# Fitting a helical minibinder to the strands of a UPF0235 protein

A phenylalanine lies exposed on a β-strand of the UPF0235 protein A2Y67_01160, from the Parcubacteria group, offering an aromatic ring in a neighborhood rich in charged side chains. This protein is our target, and the binder is a 93-residue helical miniprotein. The structures and the effects on binding described here are a prediction model's informed guesses, and none is a measurement.

Target sequence: MAEKIFHIKVVPNAKINKIVEEKDNFFKIKLNAPAIENKANLALIEFLSRHFKIAKSRIELIKGQKSRNKIVKVNL

Starting binder sequence: MKFSLEEILRIFEENDLDGIIEEFFRENGVKDEELIDDFIWLLRRWAYLRKNKKNSPEYEKKRQKVVKKLEKIAGIIGDELIEKLLEKLKEEQ

Here is the predicted structure of the unmutated complex.
Amino acid sequence: MAEKIFHIKVVPNAKINKIVEEKDNFFKIKLNAPAIENKANLALIEFLSRHFKIAKSRIELIKGQKSRNKIVKVNL
Amino acid sequence: MKFSLEEILRIFEENDLDGIIEEFFRENGVKDEELIDDFIWLLRRWAYLRKNKKNSPEYEKKRQKVVKKLEKIAGIIGDELIEKLLEKLKEEQ
């Protein structure tokens, strides 16, 4: 199993969920979710689950729960 | 400004400062949340390059692009406020 760390910048209140920039392990992601902590974080985990085709339990938000700049650990 | 940003990066690399930096800029009149987000994003990108790509032949080119963008954002925020941020972060050590 490969454990990877991703640096994510969330752009909230978007019309669609989309990766708009990717460099190395740095993703800028538009989310159709308000900037409110719980809603944005849940939307991000759901989006990454679909993007990587893995269970949500393999995705851990380790930093940035209250920030648009987040760090996520993914068990691929 | 470049010198101050390098010192900020050094402190940033050893600490979890996103929240402190965000709150500092908001409290000091930076209203554009995208500028704050991009400042932190570029610091993280710069820190990543130093830690993971320093021995890459492309390192210096990538580092210069990040530093140039960060300097532009810091200039919009203002030199005085960047200096105040550095002073605050030194006190947190």
């Amino acid at each position: 199993m490969a454990e990877k760390i991703f640096h994510i910048k969330v752009v909230p209140n978007a019309k669609i969920n989309k990766i708009v920039e990717e460099k190395d392990n740095f993703f800028k992601i538009k989310l159709n979710a308000p900037a409110i902590e719980n809603k944005a974080n849940l939307a991000l985990i759901e989006f990454l689950s679909r993007h990587f085709k893995i269970a949500k339990s393999r995705i851990e938000l380790i930093k940035g729960q209250k920030s648009r700049n987040k760090i996520v650990k993914v068990n691929l | 400004m470049k010198f101050s940003l390098e010192e900020i990066l050094r402190i940033f690399e050893e600490n979890d400062l996103d929240g402190i930096i965000e709150e500092f800029f908001r409290e000091n009149g930076v209203k554009d949340e995208e500028l704050i987000d991009d400042f932190i994003w570029l610091l993280r990108r710069w820190a990543y390059l130093r830690k993971n790509k320093k021995n890459s032949p492309e390192y210096e080119k990538k580092r210069q692009k990040v530093v140039k963008k960060l300097e532009k954002i810091a200039g919009i925020i203002g030199d005085e406020l960047i200096e105040k941020l550095l002073e605050k972060l030194k006190e947190e050590q």

The phenylalanine is Phe26, and the binder's third helix lays Trp41, Arg44, Arg45 and Tyr48 against it. Earlier in that helix, Asp37 and Asp38 form salt bridges with target Arg68 and Lys9, respectively. Each variant makes one substitution in the template, meaning the best design so far.

## R44Y

Replacing Arg44 in the binder's third helix with tyrosine raises predicted affinity. The arginine rests on target Phe26 and Ile71. The tyrosine keeps both, adds His7 and hydrogen-bonds to target Lys63. Binder Asp16 and Asp18 also gain salt bridges to that lysine, although Ile40 and Trp41 each give up some packing. A ring probably covers this patch better, and removing a positive charge may make the lysine easier to approach. R44Y enters the template.

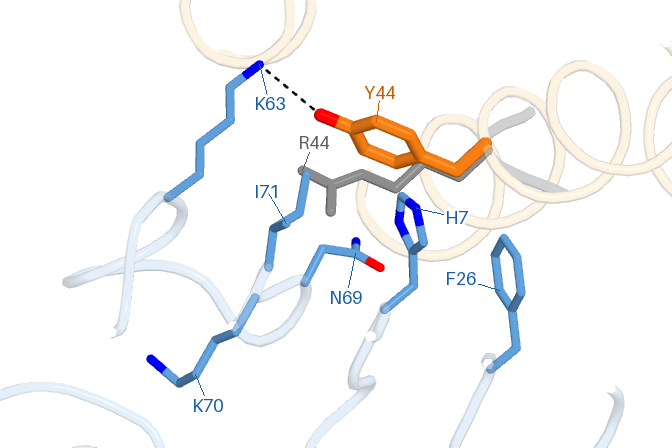
R44Y, with the old side chain in gray, the new one in orange, and target residues including His7, Phe26, Lys63 and Ile71 in blue. The close-ups each come from a single predicted structure, whose polar contacts are dashed; a bond that most other predictions lack is treated as absent in the text.

## Y44S

With serine at the same position, the modelled interaction gets much weaker. Tyrosine spans target His7, Phe26 and Ile71, whereas the serine variant cannot be placed on the target with any confidence. Serine keeps a hydroxyl but has neither the ring's surface nor its reach, which is the likely problem. Tyr44 stays.

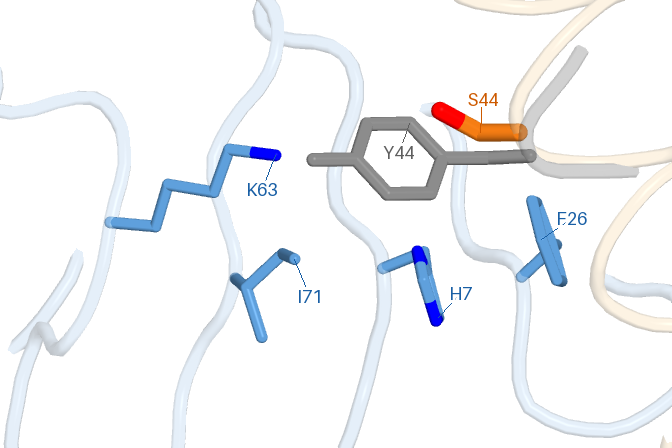
Y44S, shown with target His7, Phe26, Lys63 and Ile71.

## K53L

Changing Lys53, in a binder loop, to leucine is predicted to be harmless, though no improvement. In the template the lysine pairs with target Asp24, while the leucine finds no lasting partner. That salt bridge seems to be worth little, as is common for flexible ion pairs that compete with water. The template is unchanged.

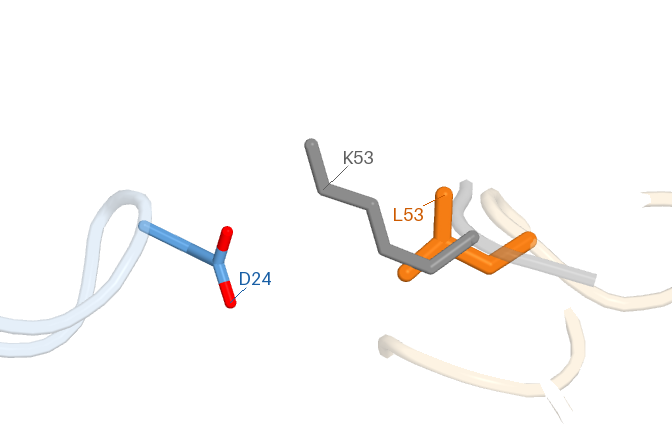
K53L, shown with target Asp24.

## D37A

Alanine in place of Asp37, on the binder's third helix, comes out ahead in the prediction. Both residues lie against target Arg68 and make a backbone hydrogen bond with Asn69, so the carboxylate is needed for neither contact. Elsewhere, binder Ile40 regains target Asn69 and binder Trp41 regains target Phe27, while the binder's Lys53 loses its salt bridge. The smaller side chain may let the helix settle more snugly. D37A is carried forward.

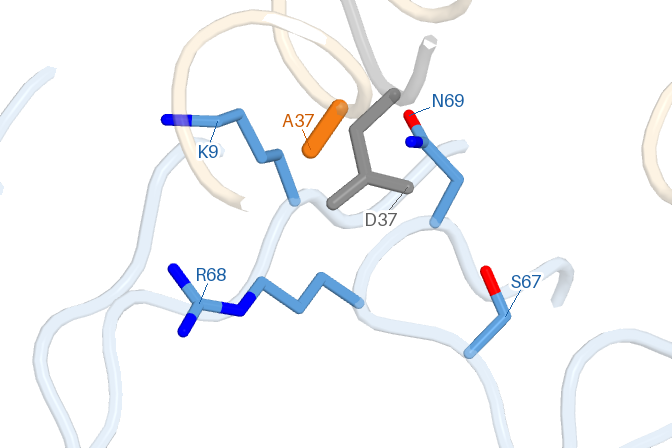
D37A among target Lys9, Ser67, Arg68 and Asn69.

## A37Q

When that alanine becomes glutamine, predicted affinity falls sharply. Glutamine keeps the backbone bond with target Asn69 and adds hydrogen bonds to Lys9 and Ser67, but stops packing against Arg68. Binder Glu34 also loses a salt bridge to target Lys9, and binder Ile40 leaves target Asn69. Since alanine beats both larger residues, a close fit appears to matter more here than extra hydrogen bonds. The template keeps Ala37.

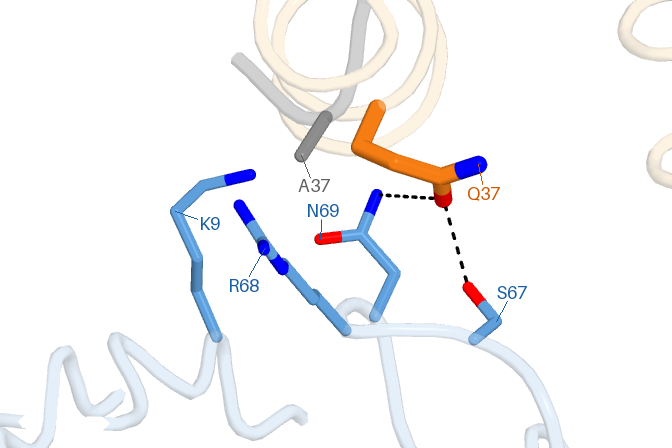
A37Q beside target Lys9, Ser67, Arg68 and Asn69.

## D18A

Trimming Asp18, in the binder's second helix, to alanine leaves predicted affinity about level. The aspartate lies against target Lys63 and pairs with its charge. Alanine makes no persistent contact, and the hydrogen bond from binder Tyr44 to that lysine disappears too. These polar links look dispensable, which suggests that Tyr44 contributes mostly through its ring. The substitution is not adopted.

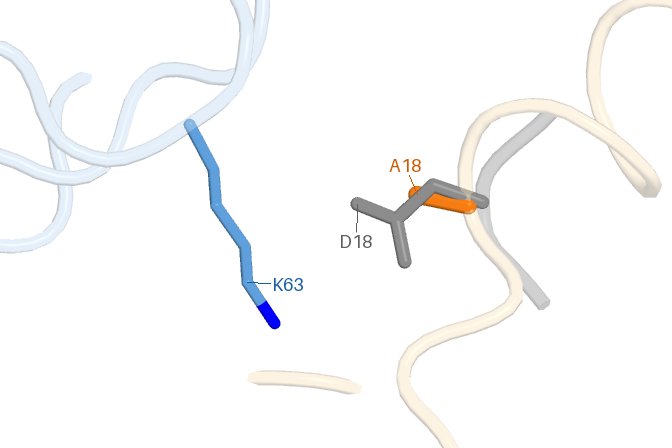
D18A next to target Lys63.

## D18W

Tryptophan at binder position 18 is predicted to diminish binding. It trades the aspartate's salt bridge for broad contact with target Lys63, Gly64, Asn69, Lys70 and Ile71, and binder Tyr44 again loses its hydrogen bond. Alanine gives up the same polar links at no evident cost, so the bulk of the indole is the more plausible cause. Asp18 remains.

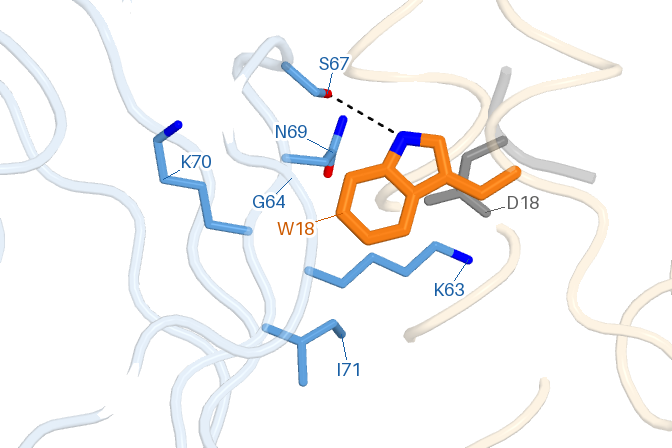
D18W with target Lys63, Gly64, Ser67, Asn69, Lys70 and Ile71.

## W41F

Exchanging Trp41 for phenylalanine, in the middle of the binder's third helix, makes the modelled interaction stronger. The smaller ring gives up target His7 but still touches Ile8, Lys9, Phe26, Phe27 and Lys28. Further along, binder Glu33 comes into contact with target Arg68. A phenyl ring may simply sit more comfortably between these strands, where the hydrocarbon stems of the lysines can offer nonpolar surface. W41F joins R44Y and D37A in the template.

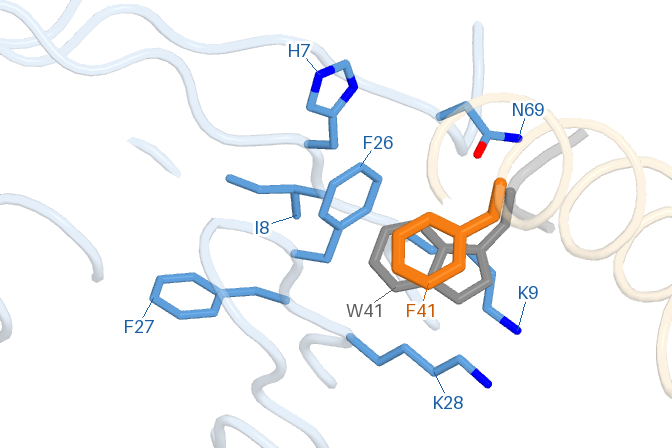
W41F amid target residues including His7, Ile8, Lys9, Phe26, Phe27 and Lys28.

## R45I

The variant with isoleucine for binder Arg45, one helical turn on, comes out far behind in the prediction. Arginine lies along target Lys23 and Phe26 and forms a salt bridge with Asp24. Isoleucine retains only Phe26, and binder Phe41 loses target Ile8, Phe27 and Lys28. The long, charged side chain seems both to make its own contacts and to help keep the neighboring ring seated. Arg45 is retained.

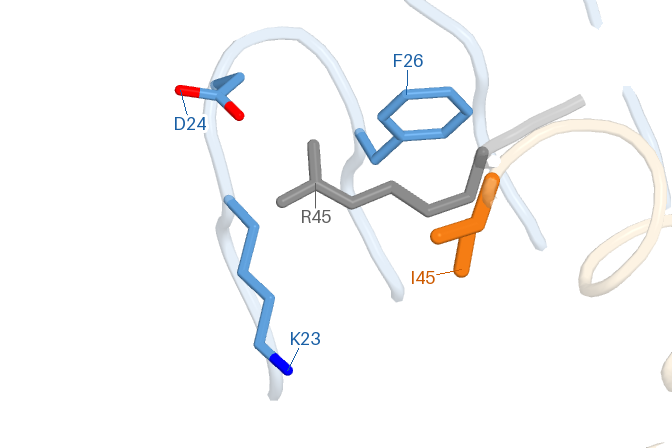
R45I facing target Lys23, Asp24 and Phe26.

## Y48L

Substituting leucine for Tyr48, late in the binder's third helix, is predicted to be very harmful. Tyrosine covers target Asp24 and Phe26. With leucine the binder adopts a different pose, in which this residue meets target Ser57 and Glu60. The aromatic ring may therefore help determine where the helix docks. The template keeps its tyrosine.

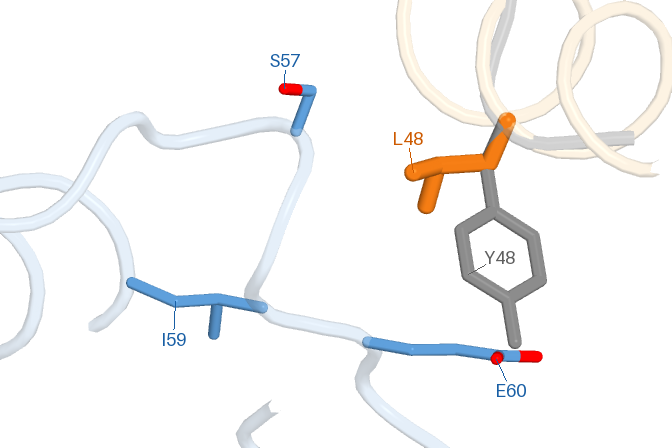
Y48L, with the old binder laid onto the new pose, near target Ser57, Ile59 and Glu60.

## R45L

Leucine at binder position 45 lowers predicted affinity steeply. Like isoleucine, it touches target Phe26 but misses the arginine's other partners, Lys23 and Asp24. Binder Glu33 also parts from target Arg68, and binder Phe41 from target Ile8. Leucine suits a helix well, so isoleucine's β-branching cannot be the shared explanation, and lost charge and reach fit both results better. Arg45 stays in place.

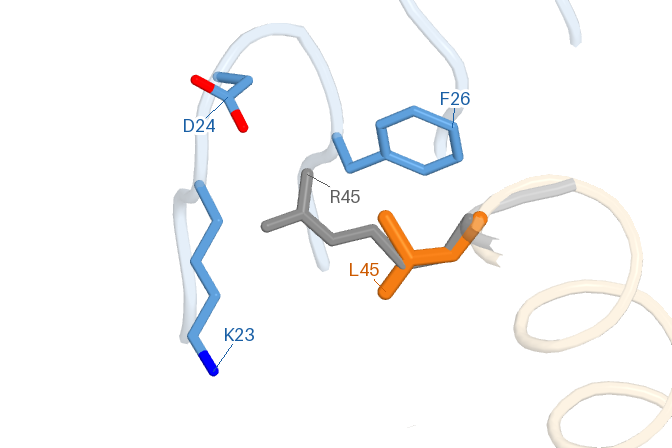
R45L alongside target Lys23, Asp24 and Phe26.

## D38E

Lengthening Asp38 to glutamate, in the binder's third helix, makes no appreciable difference to predicted binding. Aspartate both touches target Lys9 and pairs with its charge, while glutamate bridges to Lys9 and Lys28. Meanwhile binder Glu33 and Phe41 lose contact with target Arg68 and Ile8, respectively. The gain and losses may cancel, and either acid appears acceptable. The template continues with aspartate.

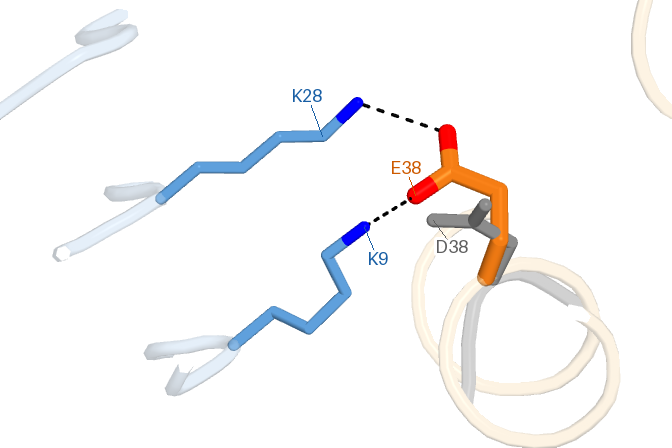
D38E with target Lys9 and Lys28.

## E33V

Valine in place of Glu33, near the start of the binder's third helix, is predicted to diminish binding greatly. Both side chains rest against target Arg68, and no other contact changes, so the contacts do not explain the result. Losing an acid near the arginine and valine's low helix propensity are possibilities only. Glu33 is kept.

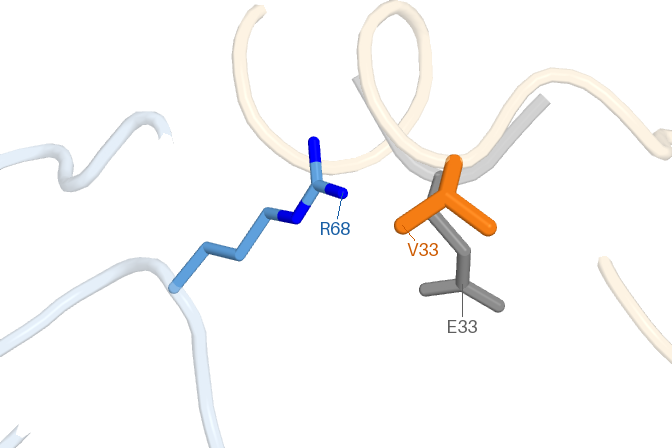
E33V beside target Arg68.

## D38Y

Putting tyrosine at binder position 38 weakens the modelled interaction severely. Aspartate pairs with target Lys9, but the tyrosine variant has no reliable docking arrangement to inspect. Given that glutamate is tolerated, the likely trouble is the loss of negative charge, the bulk of the ring, or both. The variant is set aside.

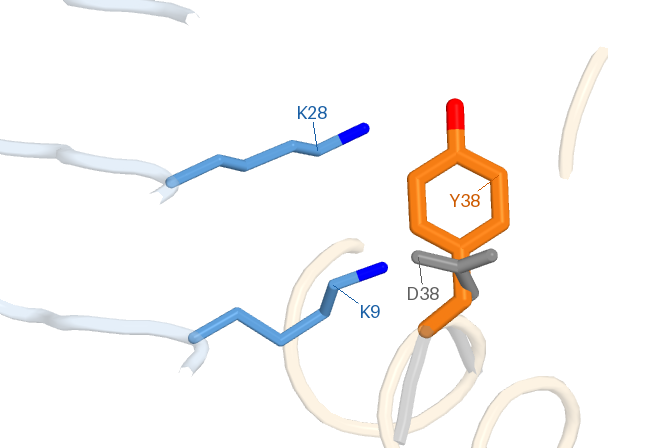
D38Y, with the variant laid onto the earlier design's pose, near target Lys9 and Lys28.

## Y44L

With leucine replacing binder Tyr44, predicted affinity falls a long way. Leucine holds on to target Phe26 but loses His7, Ile71 and the hydrogen bond to Lys63. Binder Asp18, Glu33 and Phe41 each shed some packing too, although binder Lys53 recovers its bridge to target Asp24. Taken with arginine and serine, this suggests that the position needs reach, ideally with a flat ring, and that hydrophobicity alone is insufficient. Tyr44 remains in the template.

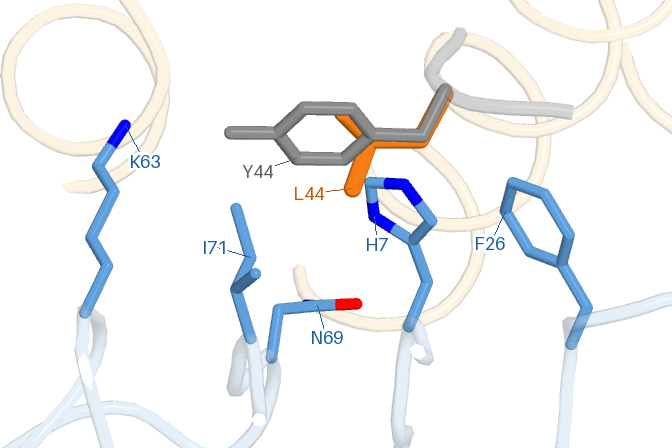
Y44L among target His7, Phe26, Lys63, Asn69 and Ile71.

## I40N

Asparagine for Ile40, in the binder's third helix, comes out behind in the prediction. Isoleucine sits against target Asn69, whereas the new amide only grazes it. Binder Asp18 and Phe41 also lose packing against target Lys63 and Ile8, respectively. Although the partner is polar, filling the space beside it seems more useful than offering another polar group. The template retains Ile40.

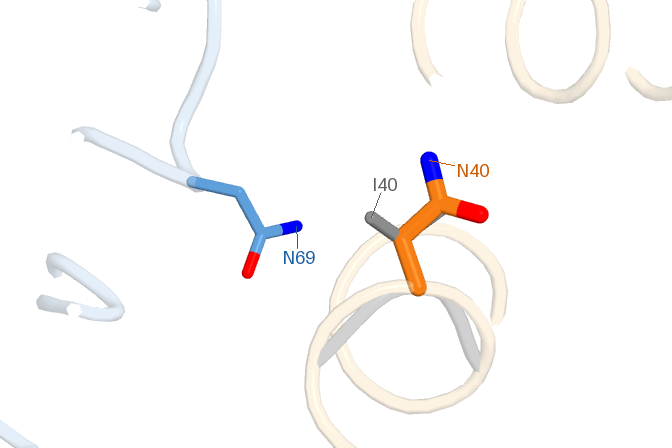
I40N next to target Asn69.

## D79Q

Changing Asp79, in the binder's fifth helix, to glutamine is neutral in the prediction. Neither residue engages the target consistently, which fits the outcome. Binder Glu33 slips off target Arg68 without evident cost, so that packing alone is unlikely to be critical. The substitution is not carried forward.

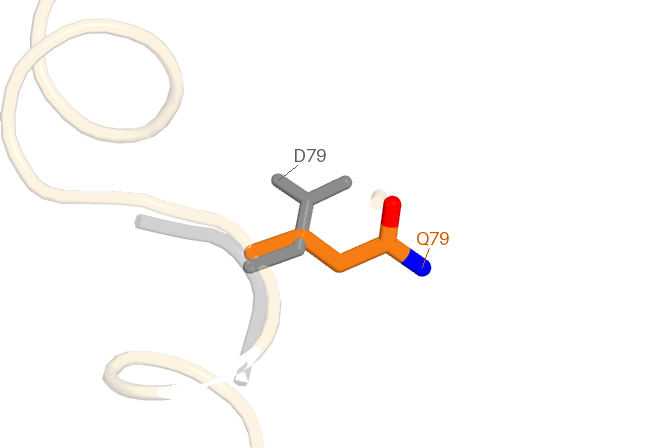
D79Q, with no target residue close enough to be drawn.

## The design with D37A, W41F and R44Y

The best design combines these three substitutions, all on the third helix. It comes out far ahead of the starting binder in the prediction, and its interface is modelled with confidence.

Final binder sequence: MKFSLEEILRIFEENDLDGIIEEFFRENGVKDEELIADFIFLLYRWAYLRKNKKNSPEYEKKRQKVVKKLEKIAGIIGDELIEKLLEKLKEEQ

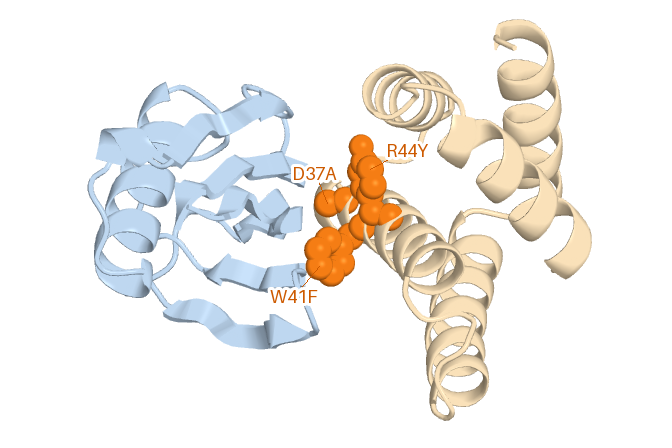
The whole final complex, with the target in pale blue, the binder in pale orange and the side chains changed by D37A, W41F and R44Y as orange spheres.

## What this target wants from a binder

The predictions favor a helix that gathers aromatic rings around target Phe26. On the binder, that means phenylalanine in preference to tryptophan at 41, a tyrosine at 44 that extends to target His7 and Ile71, and another tyrosine at 48. Between them, binder Arg45 supplies the length and charge to pair with target Asp24.

Toward the start of the helix, the predictions favor a small residue at binder position 37, nonpolar packing at 40, glutamate at 33, and either acid at 38 to meet target Lys9. The salt bridges from binder Asp18 and Lys53 appear optional.

The changes to avoid, on this computed evidence, are shorter aliphatic residues at binder positions 44, 45 and 48, serine at 44, large rings at 18 and 38, amides at 37 and 40, and valine at 33. Added contacts do not reliably raise predicted affinity here. The favored side chains are those that seem to keep the helix close to the target's strands with its aromatic rings well seated.